# A nanobody against TusB: reading the interface replacement by replacement

The starting design is a 117-residue nanobody that sits against a helix and the neighbouring strands of the sulfurtransferase complex subunit TusB, from a candidate division WOR-3 bacterium. None of these binders has been made or assayed; all structures and binding effects are predictions.

Target sequence: MKTLWMFLHTPNTNNIKCIQRMVDNEDAVIFLQNGVYASKLNLEIKSPVFYLKEDVIARGVPVDEKQMIDYSDLVELVFKYNRVVTF

Starting nanobody: QVQLQESGGGLVQPGGSLRLSCAASGSISSIFLMGWYRQAPGKQRELVAAIFSDGTTVYADSVKGRFTISRDNAKNTVYLQMNSLKPEDTAVYYCTALLTSEGFLYWGQGTQVTVSS

The predicted pose of the binder on its target:
């Protein structure tokens, strides 16, 4: 089952460890709102990882441009996956 | 849980207008995203419009300038104002919602929109 793991809040180390254990190769992870502060953590997540560009810019956090997506892309992700889990 | 109830579909002539509504009810957390998808016979389901909790909207290119998504927070209702309707807009329109808590993507049952002479 493909899962989109969506972080709306700043993740702590335990959140990241849980995701690292639970994420499947077919999954994806997205950080938005205060979740974009995850860019300051050692993520080591095997699935694709995305950040909402608007939230990255608003908070001034460093994120690789290749990982940034816009709202249009976000809607596509939400409906592409079988399940969406939010934090 | 959350139920989505669409209304406002029907038959309309080309160039006409319709307003779809989708009311959310049931067990509550904050709604992160509400949106509309449509499916025409023999076609894949496609995004029409979405509105996020912060008010940001997204539109498919095929409806930009003609359709407007909006919401009424007091009624937990999202609207799709459809102007300048074309035969190509004929489809079943589905309301969708994603909550801000542990997410389950909710779908309505759909409402038929038919644009024909």
């Amino acid at each position: 089952m493909k899962t989109l793991w969506m972080f709306l809040h700043t993740p702590n180390t335990n959140n990241i460890k849980c995701i690292q254990r639970m994420v499947d190769n077919e999954d994806a992870v997205i950080f938005l709102q205060n979740g974009v502060y995850a860019s300051k953590l050692n993520l080591e997540i095997k699935s694709p990882v995305f950040y909402l560009k608007e939230d990255v810019i608003a908070r001034g956090v460093p994120v690789d441009e290749k990982q940034m997506i816009d709202y249009s892309d976000l809607v596509e992700l939400v409906f592409k996956y079988n399940r969406v889990v939010t934090f | 849980q959350v139920q989505l109830q669409e209304s406002g579909g029907g038959l309309v002539q080309p160039g006409g207008s319709l307003r779809l509504s989708c009311a959310a009810s049931g067990s509550i957390s904050s709604i992160f995203l509400m949106g509309w998808y449509r499916q025409a016979p023999g076609k894949q389901r496609e995004l029409v419009a979405a509105i996020f909790s912060d008010g940001t909207t997204v539109y498919a290119d095929s409806v930009k300038g003609r359709f407007t998504i909006s919401r009424d927070n007091a009624k937990n209702t999202v609207y799709l104002q459809m102007n300048s309707l074309k035969p190509e807009d004929t489809a079943v329109y589905y309301c969708t919602a994603l909550l801000t808590s542990e997410g389950f993507l909710y779908w309505g049952q759909g409402t038929q929109v038919t644009v024909s002479s």

Numbering runs sequentially along each chain, without an antibody scheme. The binder's CDR2 covers target helix residues Tyr71, Ser72, Leu74 and Val75, while binder Leu33, Tyr37, Thr96, Leu105 and Trp107 surround target Phe79. Binder Phe32 and Leu98 reach target Met6, and CDR3 makes backbone hydrogen bonds with target Thr86.

Each step makes replacements in the working design, meaning the best nanobody so far.

## CDR3 and the hydrophobic centre

Once Val58Thr/Thr96Val/Leu99Asp/Gly103Arg is made, the binder is predicted to grip more loosely than the starting design. Thr58 loses valine's contact with target Tyr71 and only grazes Ser72 and Val75, while Arg103 lacks glycine's backbone hydrogen bond to target Thr86. Either loss could be responsible.

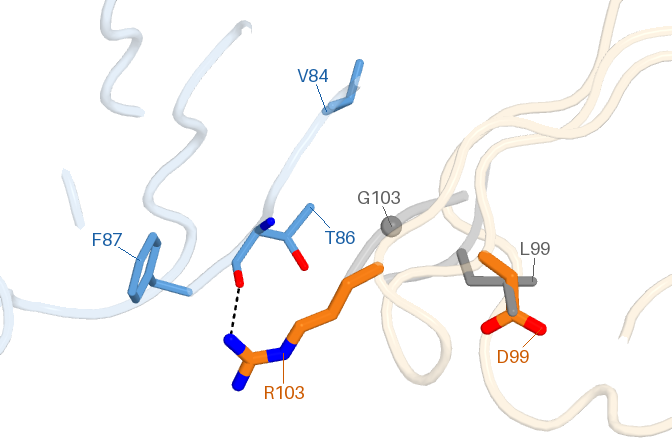
Gly103Arg and Leu99Asp near target Val84, Thr86 and Phe87, with old side chains gray, new ones orange and target residues blue. These views use one predicted model apiece and draw its polar contacts as dashes; the text goes by what most predictions agree on, which may be fewer bonds.

The predicted effect of Phe32Ile/Ala50Leu/Leu98Phe/Phe104Leu on affinity is strongly detrimental. Beforehand, Phe32 rests on target Met6, Leu32 and Leu74, and Leu98 on target Met6, Val78 and Val84. The variant cannot be placed reliably, so a shape mismatch among these still hydrophobic residues is only a guess.

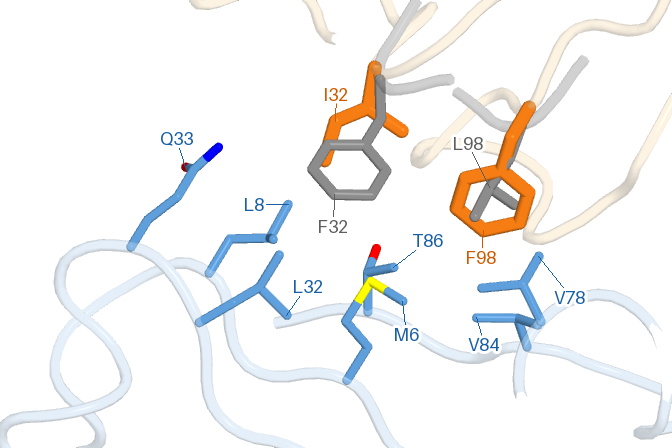
Leu98Phe and Phe32Ile beside target Met6, Leu32, Val78 and Val84.

For this binder, Leu33Trp/Leu105Gly is expected to hinder binding severely. Both leucines touch target Phe79, and Leu33 also meets target Val78. No dependable pose emerges, but tryptophan may crowd the helix while glycine leaves a gap.

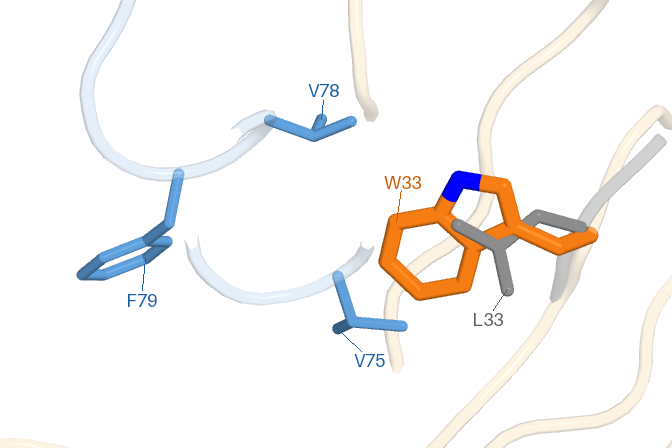
Leu33Trp beside target Val75, Val78 and Phe79.

Variant Phe32Thr/Leu33Met/Ser101Ala has far lower computed affinity than the working design. Its placement is uncertain, leaving the new contacts unknown. A small polar threonine and a flexible methionine may cover target Met6, Val78 and Phe79 less well than the original CDR1 pair.

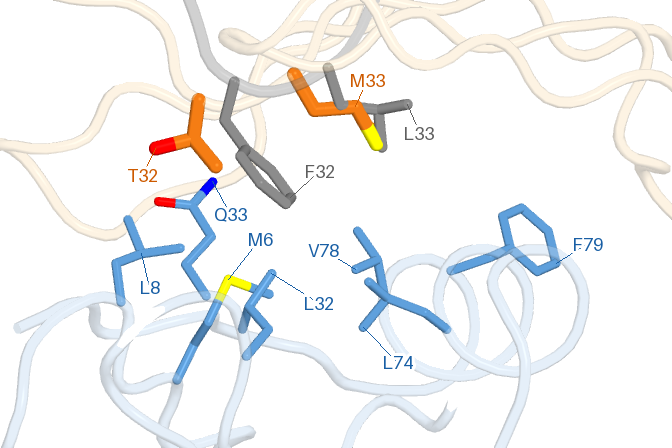
Phe32Thr and Leu33Met near target Met6, Leu74, Val78 and Phe79.

## CDR2 and the target helix

With Ala50Val/Asp54Asn/Thr100Asp/Ser101Ile in place, the binder is predicted to hold on more tightly, and this becomes the working design. Asn54 keeps the hydrogen bond to target Tyr71 while removing a negative charge near target Glu54. Asp100 adds contact with target Leu8, Val50 stays on target Val75, and Ile101 keeps the backbone bond to target Thr86. Less repulsion and better packing may both contribute.

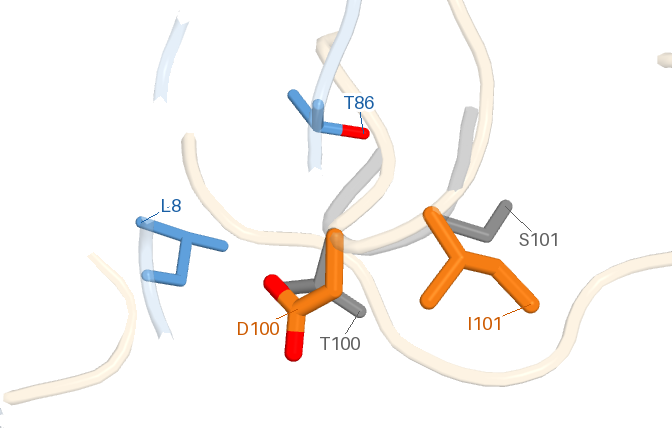
Thr100Asp and Ser101Ile beside target Leu8 and Thr86.

The modelled effect of Val50Ala/Leu105Val is detrimental. Ala50 still touches target Val75, but with less hydrophobic bulk. Leu105 now reaches target Val78 and Phe79, whereas valine reaches only Phe79. This step cannot show which shortening matters.

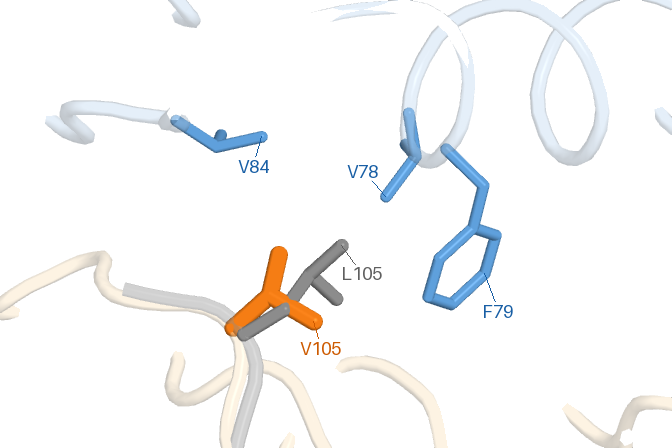
Leu105Val near target Val78, Phe79 and Val84.

Phe52Met/Asn54Ile/Val58Phe/Phe104Met is predicted to hinder binding greatly. Met52 loses target Val75, Phe58 loses target Tyr71, and Ile54 cannot hydrogen-bond to that tyrosine. Met104 gives up target Arg83. The nanobody also shifts and its Leu47 leaves target Val75, suggesting that the reshaped CDR2 fits the helix poorly.

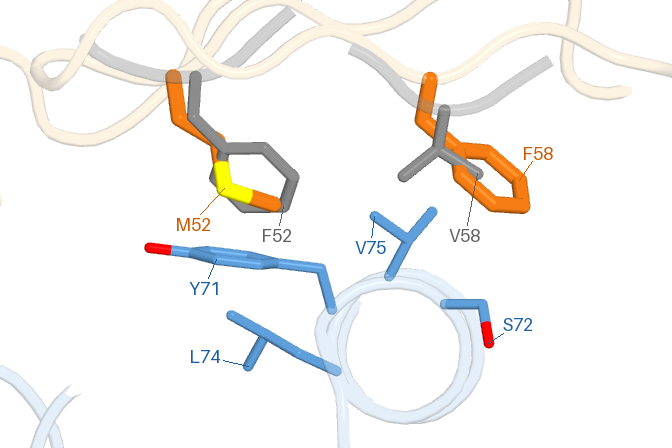
Val58Phe and Phe52Met beside target Tyr71, Ser72, Leu74 and Val75.

Variant Leu33Thr/Phe52Asp/Gly103Ala has much lower predicted affinity. In the working design, Leu33 and Phe52 cover the helix, and Gly103 hydrogen-bonds backbone to backbone with target Val84. No trustworthy pose results, though polar or charged groups would be expected to suit the greasy helix badly.

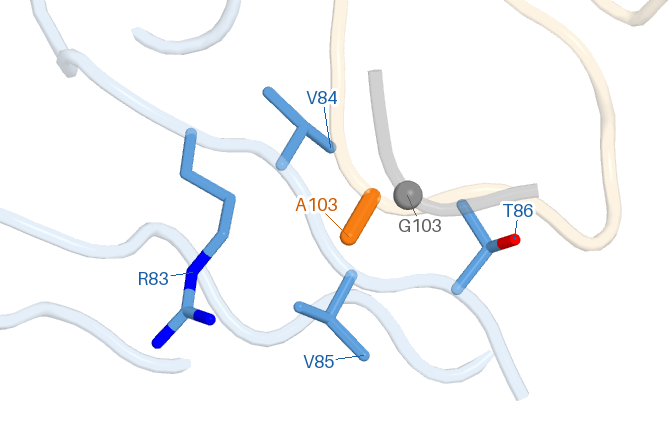
Gly103Ala, with the variant overlaid on the earlier design's pose, beside target Arg83 through Thr86.

## The strand edge and neighbouring helix contacts

Once Thr96Ile/Leu99Tyr/Asp100Arg/Gly103Leu is made, the modelled grip loosens. Ile96 comes away from target Phe79, Arg100 loses target Leu8, and Leu103 gives up the backbone bond with target Val84. Glycine, having no side chain, may let the loop approach the strand more closely.

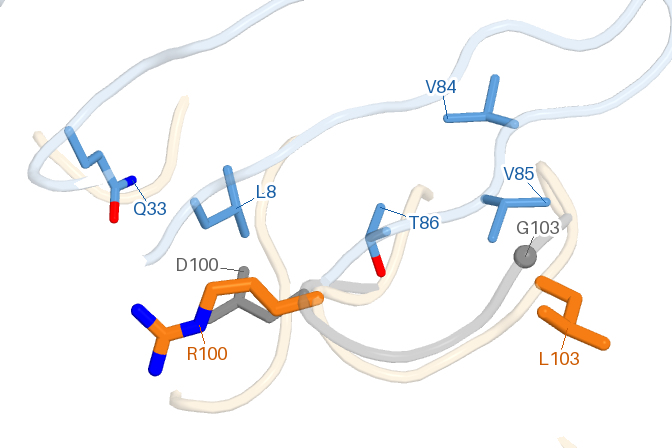
Gly103Leu and Asp100Arg near target Leu8, Val84, Val85 and Thr86.

The expected effect of Leu98Gln/Leu99Arg/Asp100Lys/Leu105Ser on affinity is unfavourable. Gln98 trades target Met6 and Val84 for Phe79, and Ser105 loses target Val78. Binder Phe32 also moves off target Leu32 and Leu74 onto Val78. Polar side chains probably serve this hydrophobic surface less well than leucines.

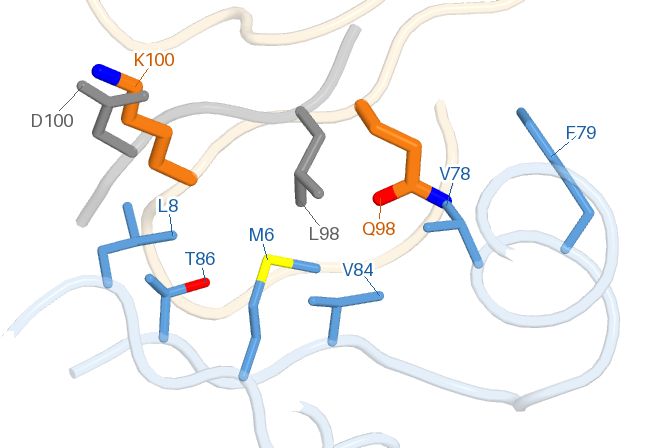
Leu98Gln and Asp100Lys near target Met6, Leu8, Val78 and Val84.

For this binder, Phe52Leu/Leu99Phe/Asp100Asn is computed to hinder binding. Leu52 keeps target Tyr71 but loses Leu74 and Val75, and binder Leu33 loses target Val78. Contacts at 99 and 100 are unchanged, so the missing aromatic ring is the likeliest cause, although it is not isolated.

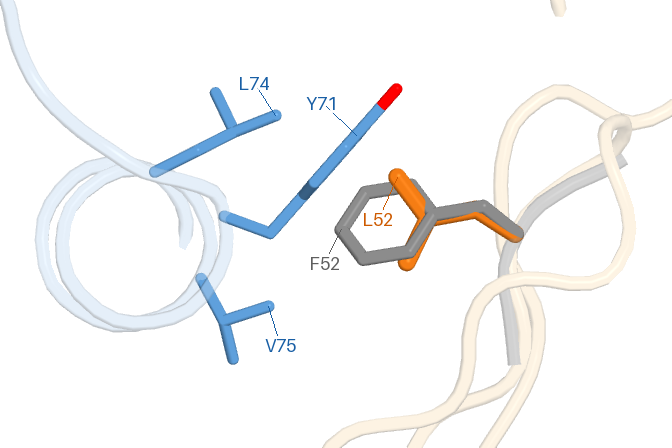
Phe52Leu beside target Tyr71, Leu74 and Val75.

Variant Leu33Trp/Thr96Leu/Leu99Thr/Leu105Asn falls far below the working design in predicted affinity. Binder positions 33, 96 and 105 all lose target Phe79, and binder Phe32 loses target Met6. Dismantling the cluster around Phe79 plausibly explains the drop.

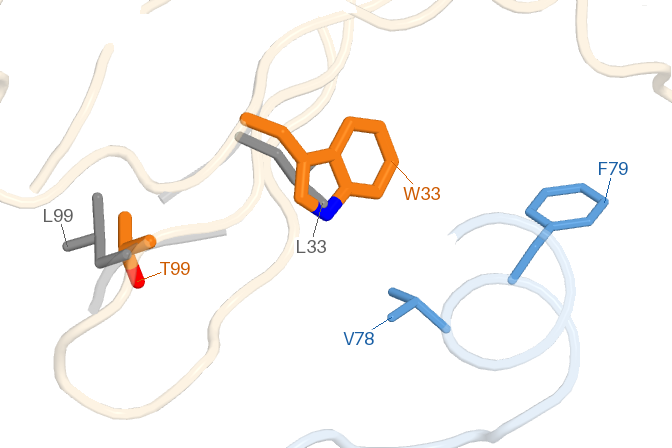
Leu33Trp and Leu99Thr with target Val78 and Phe79.

After Thr56Val/Asp100Leu/Phe104Leu, the binder is expected to grip more tightly, and all three replacements carry forward. Val56 stays on target Tyr71, Leu100 keeps target Leu8 and the backbone bond to Thr86, and Leu104 only brushes target Asn82 and Arg83. No new packing partner explains the gain, though nonpolar side chains at 56 and 100 may suit their existing neighbours better.

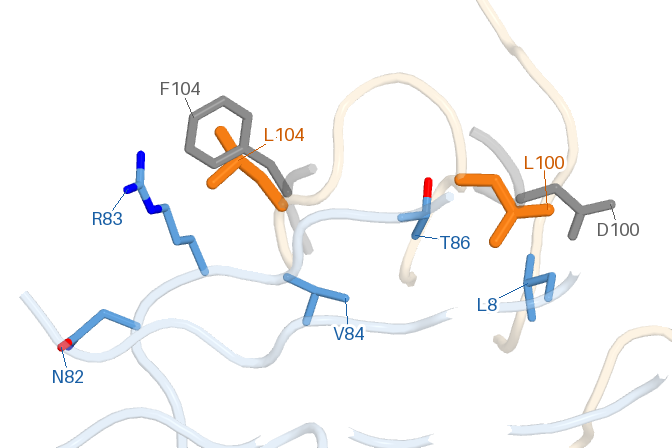
Asp100Leu and Phe104Leu near target Leu8, Asn82, Arg83 and Thr86.

The computed effect of Leu33Thr/Gly103Trp is severely detrimental. Thr33 loses target Val78 and Phe79. Trp103 lies against target Val85 and Thr86 but forfeits the backbone bond with Val84, and its added packing apparently cannot offset these losses.

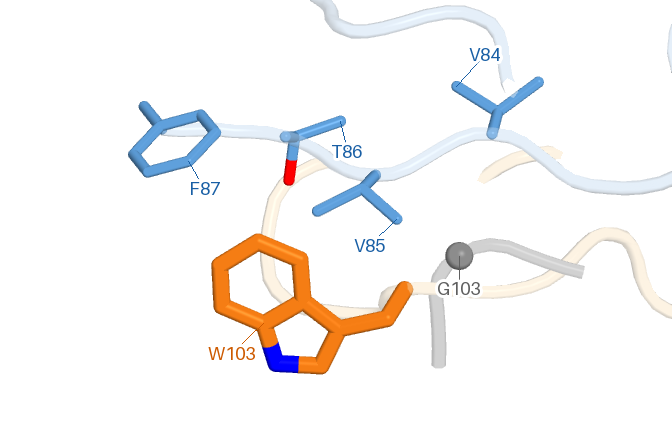
Gly103Trp beside target Val84 through Phe87.

## Around target Tyr71 and Phe79

Val50Trp/Phe52Trp/Asn54Met/Leu104Asp is predicted to hinder binding substantially. Both tryptophans contact the helix, but binder Leu33 loses target Phe79, and binder Phe32 swaps target Leu74 for Leu8. Met54 drops the hydrogen bond to target Tyr71, while Asp104 merely skims target Arg83 and Val84. The large rings may displace their neighbours.

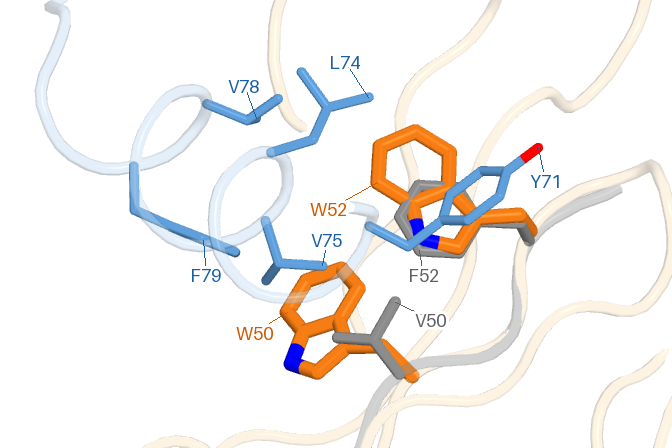
Phe52Trp and Val50Trp beside target Tyr71, Leu74, Val75 and Phe79.

Variant Asn54Phe/Leu105Val has higher predicted affinity and becomes the working design. Phe54 exchanges the hydrogen bond for packing against target Tyr71, while Val105 keeps target Phe79 but loses Val78. Binder Phe32 also loses target Leu74, and Leu100 its bond to target Thr86. These contacts do not readily explain the gain.

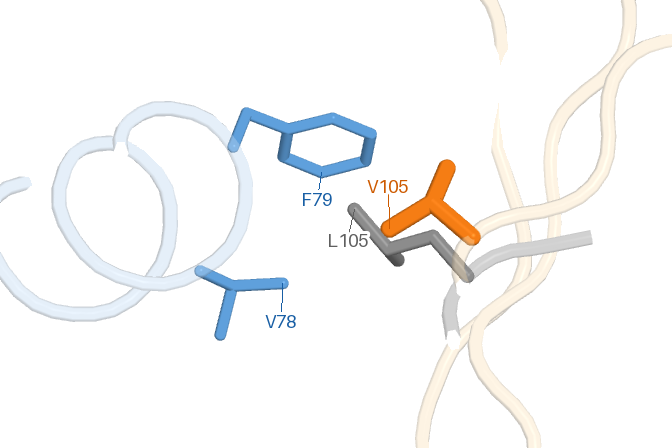
Leu105Val beside target Val78 and Phe79.

Once Phe54Asn/Thr57Ala is made, the binder is predicted to grip about as tightly as before, so the working design stays. Asn54 restores the hydrogen bond to target Tyr71, binder Phe32 regains target Leu74, and neither residue at 57 makes lasting contact. Unless Thr57Ala masks a difference, asparagine and phenylalanine seem comparable at 54.

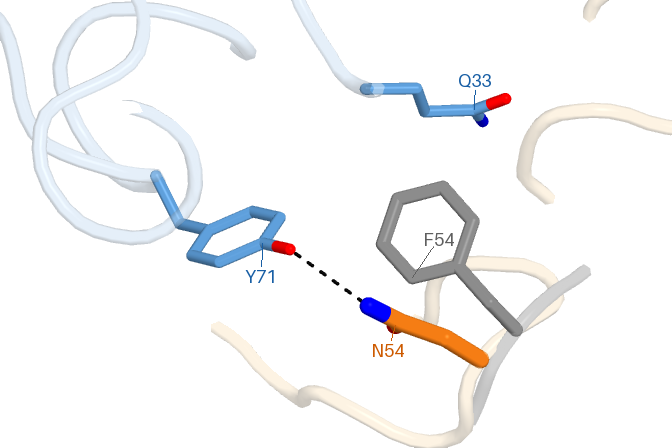
Phe54Asn near target Gln33 and Tyr71.

## What TusB wants from a binder

The best design overall carries Ala50Val/Asp54Phe/Thr56Val/Thr100Leu/Ser101Ile/Phe104Leu/Leu105Val. It is predicted to bind far better than the start, with a confidently modelled interface.

Final nanobody: QVQLQESGGGLVQPGGSLRLSCAASGSISSIFLMGWYRQAPGKQRELVAVIFSFGVTVYADSVKGRFTISRDNAKNTVYLQMNSLKPEDTAVYYCTALLLIEGLVYWGQGTQVTVSS

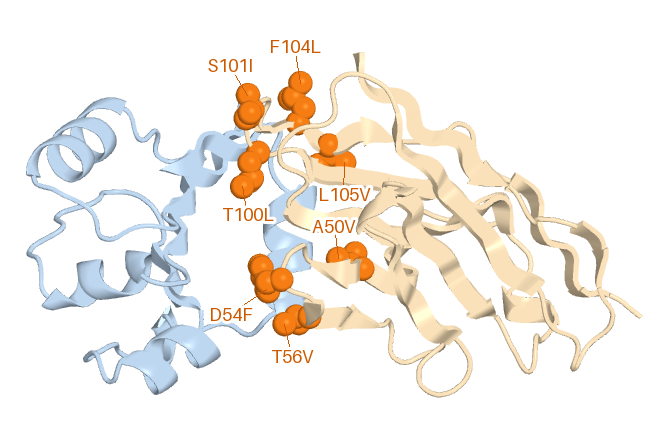
The final complex, with the target pale blue, the binder pale orange and side chains that differ from the start as orange spheres.

The predictions favor closely fitted hydrophobic cover over the target helix, although every step combines replacements, so single-position preferences are inferences. Binder Phe52 and Val58 cover target Tyr71 and Val75, supported by valines at 50 and 56. Binder Leu33, Tyr37, Thr96, Trp107 and a leucine or valine at 105 enclose target Phe79. Binder Phe32 and Leu98 extend the cover to target Met6 and Val84.

At the edges, the predictions favor glycine at binder position 103 for backbone pairing, leucine at 100, and asparagine or phenylalanine at 54. They argue against a negative charge near target Glu54, polar replacements in the hydrophobic centre, tryptophans at binder positions 33, 50 and 52, and any side chain at 103.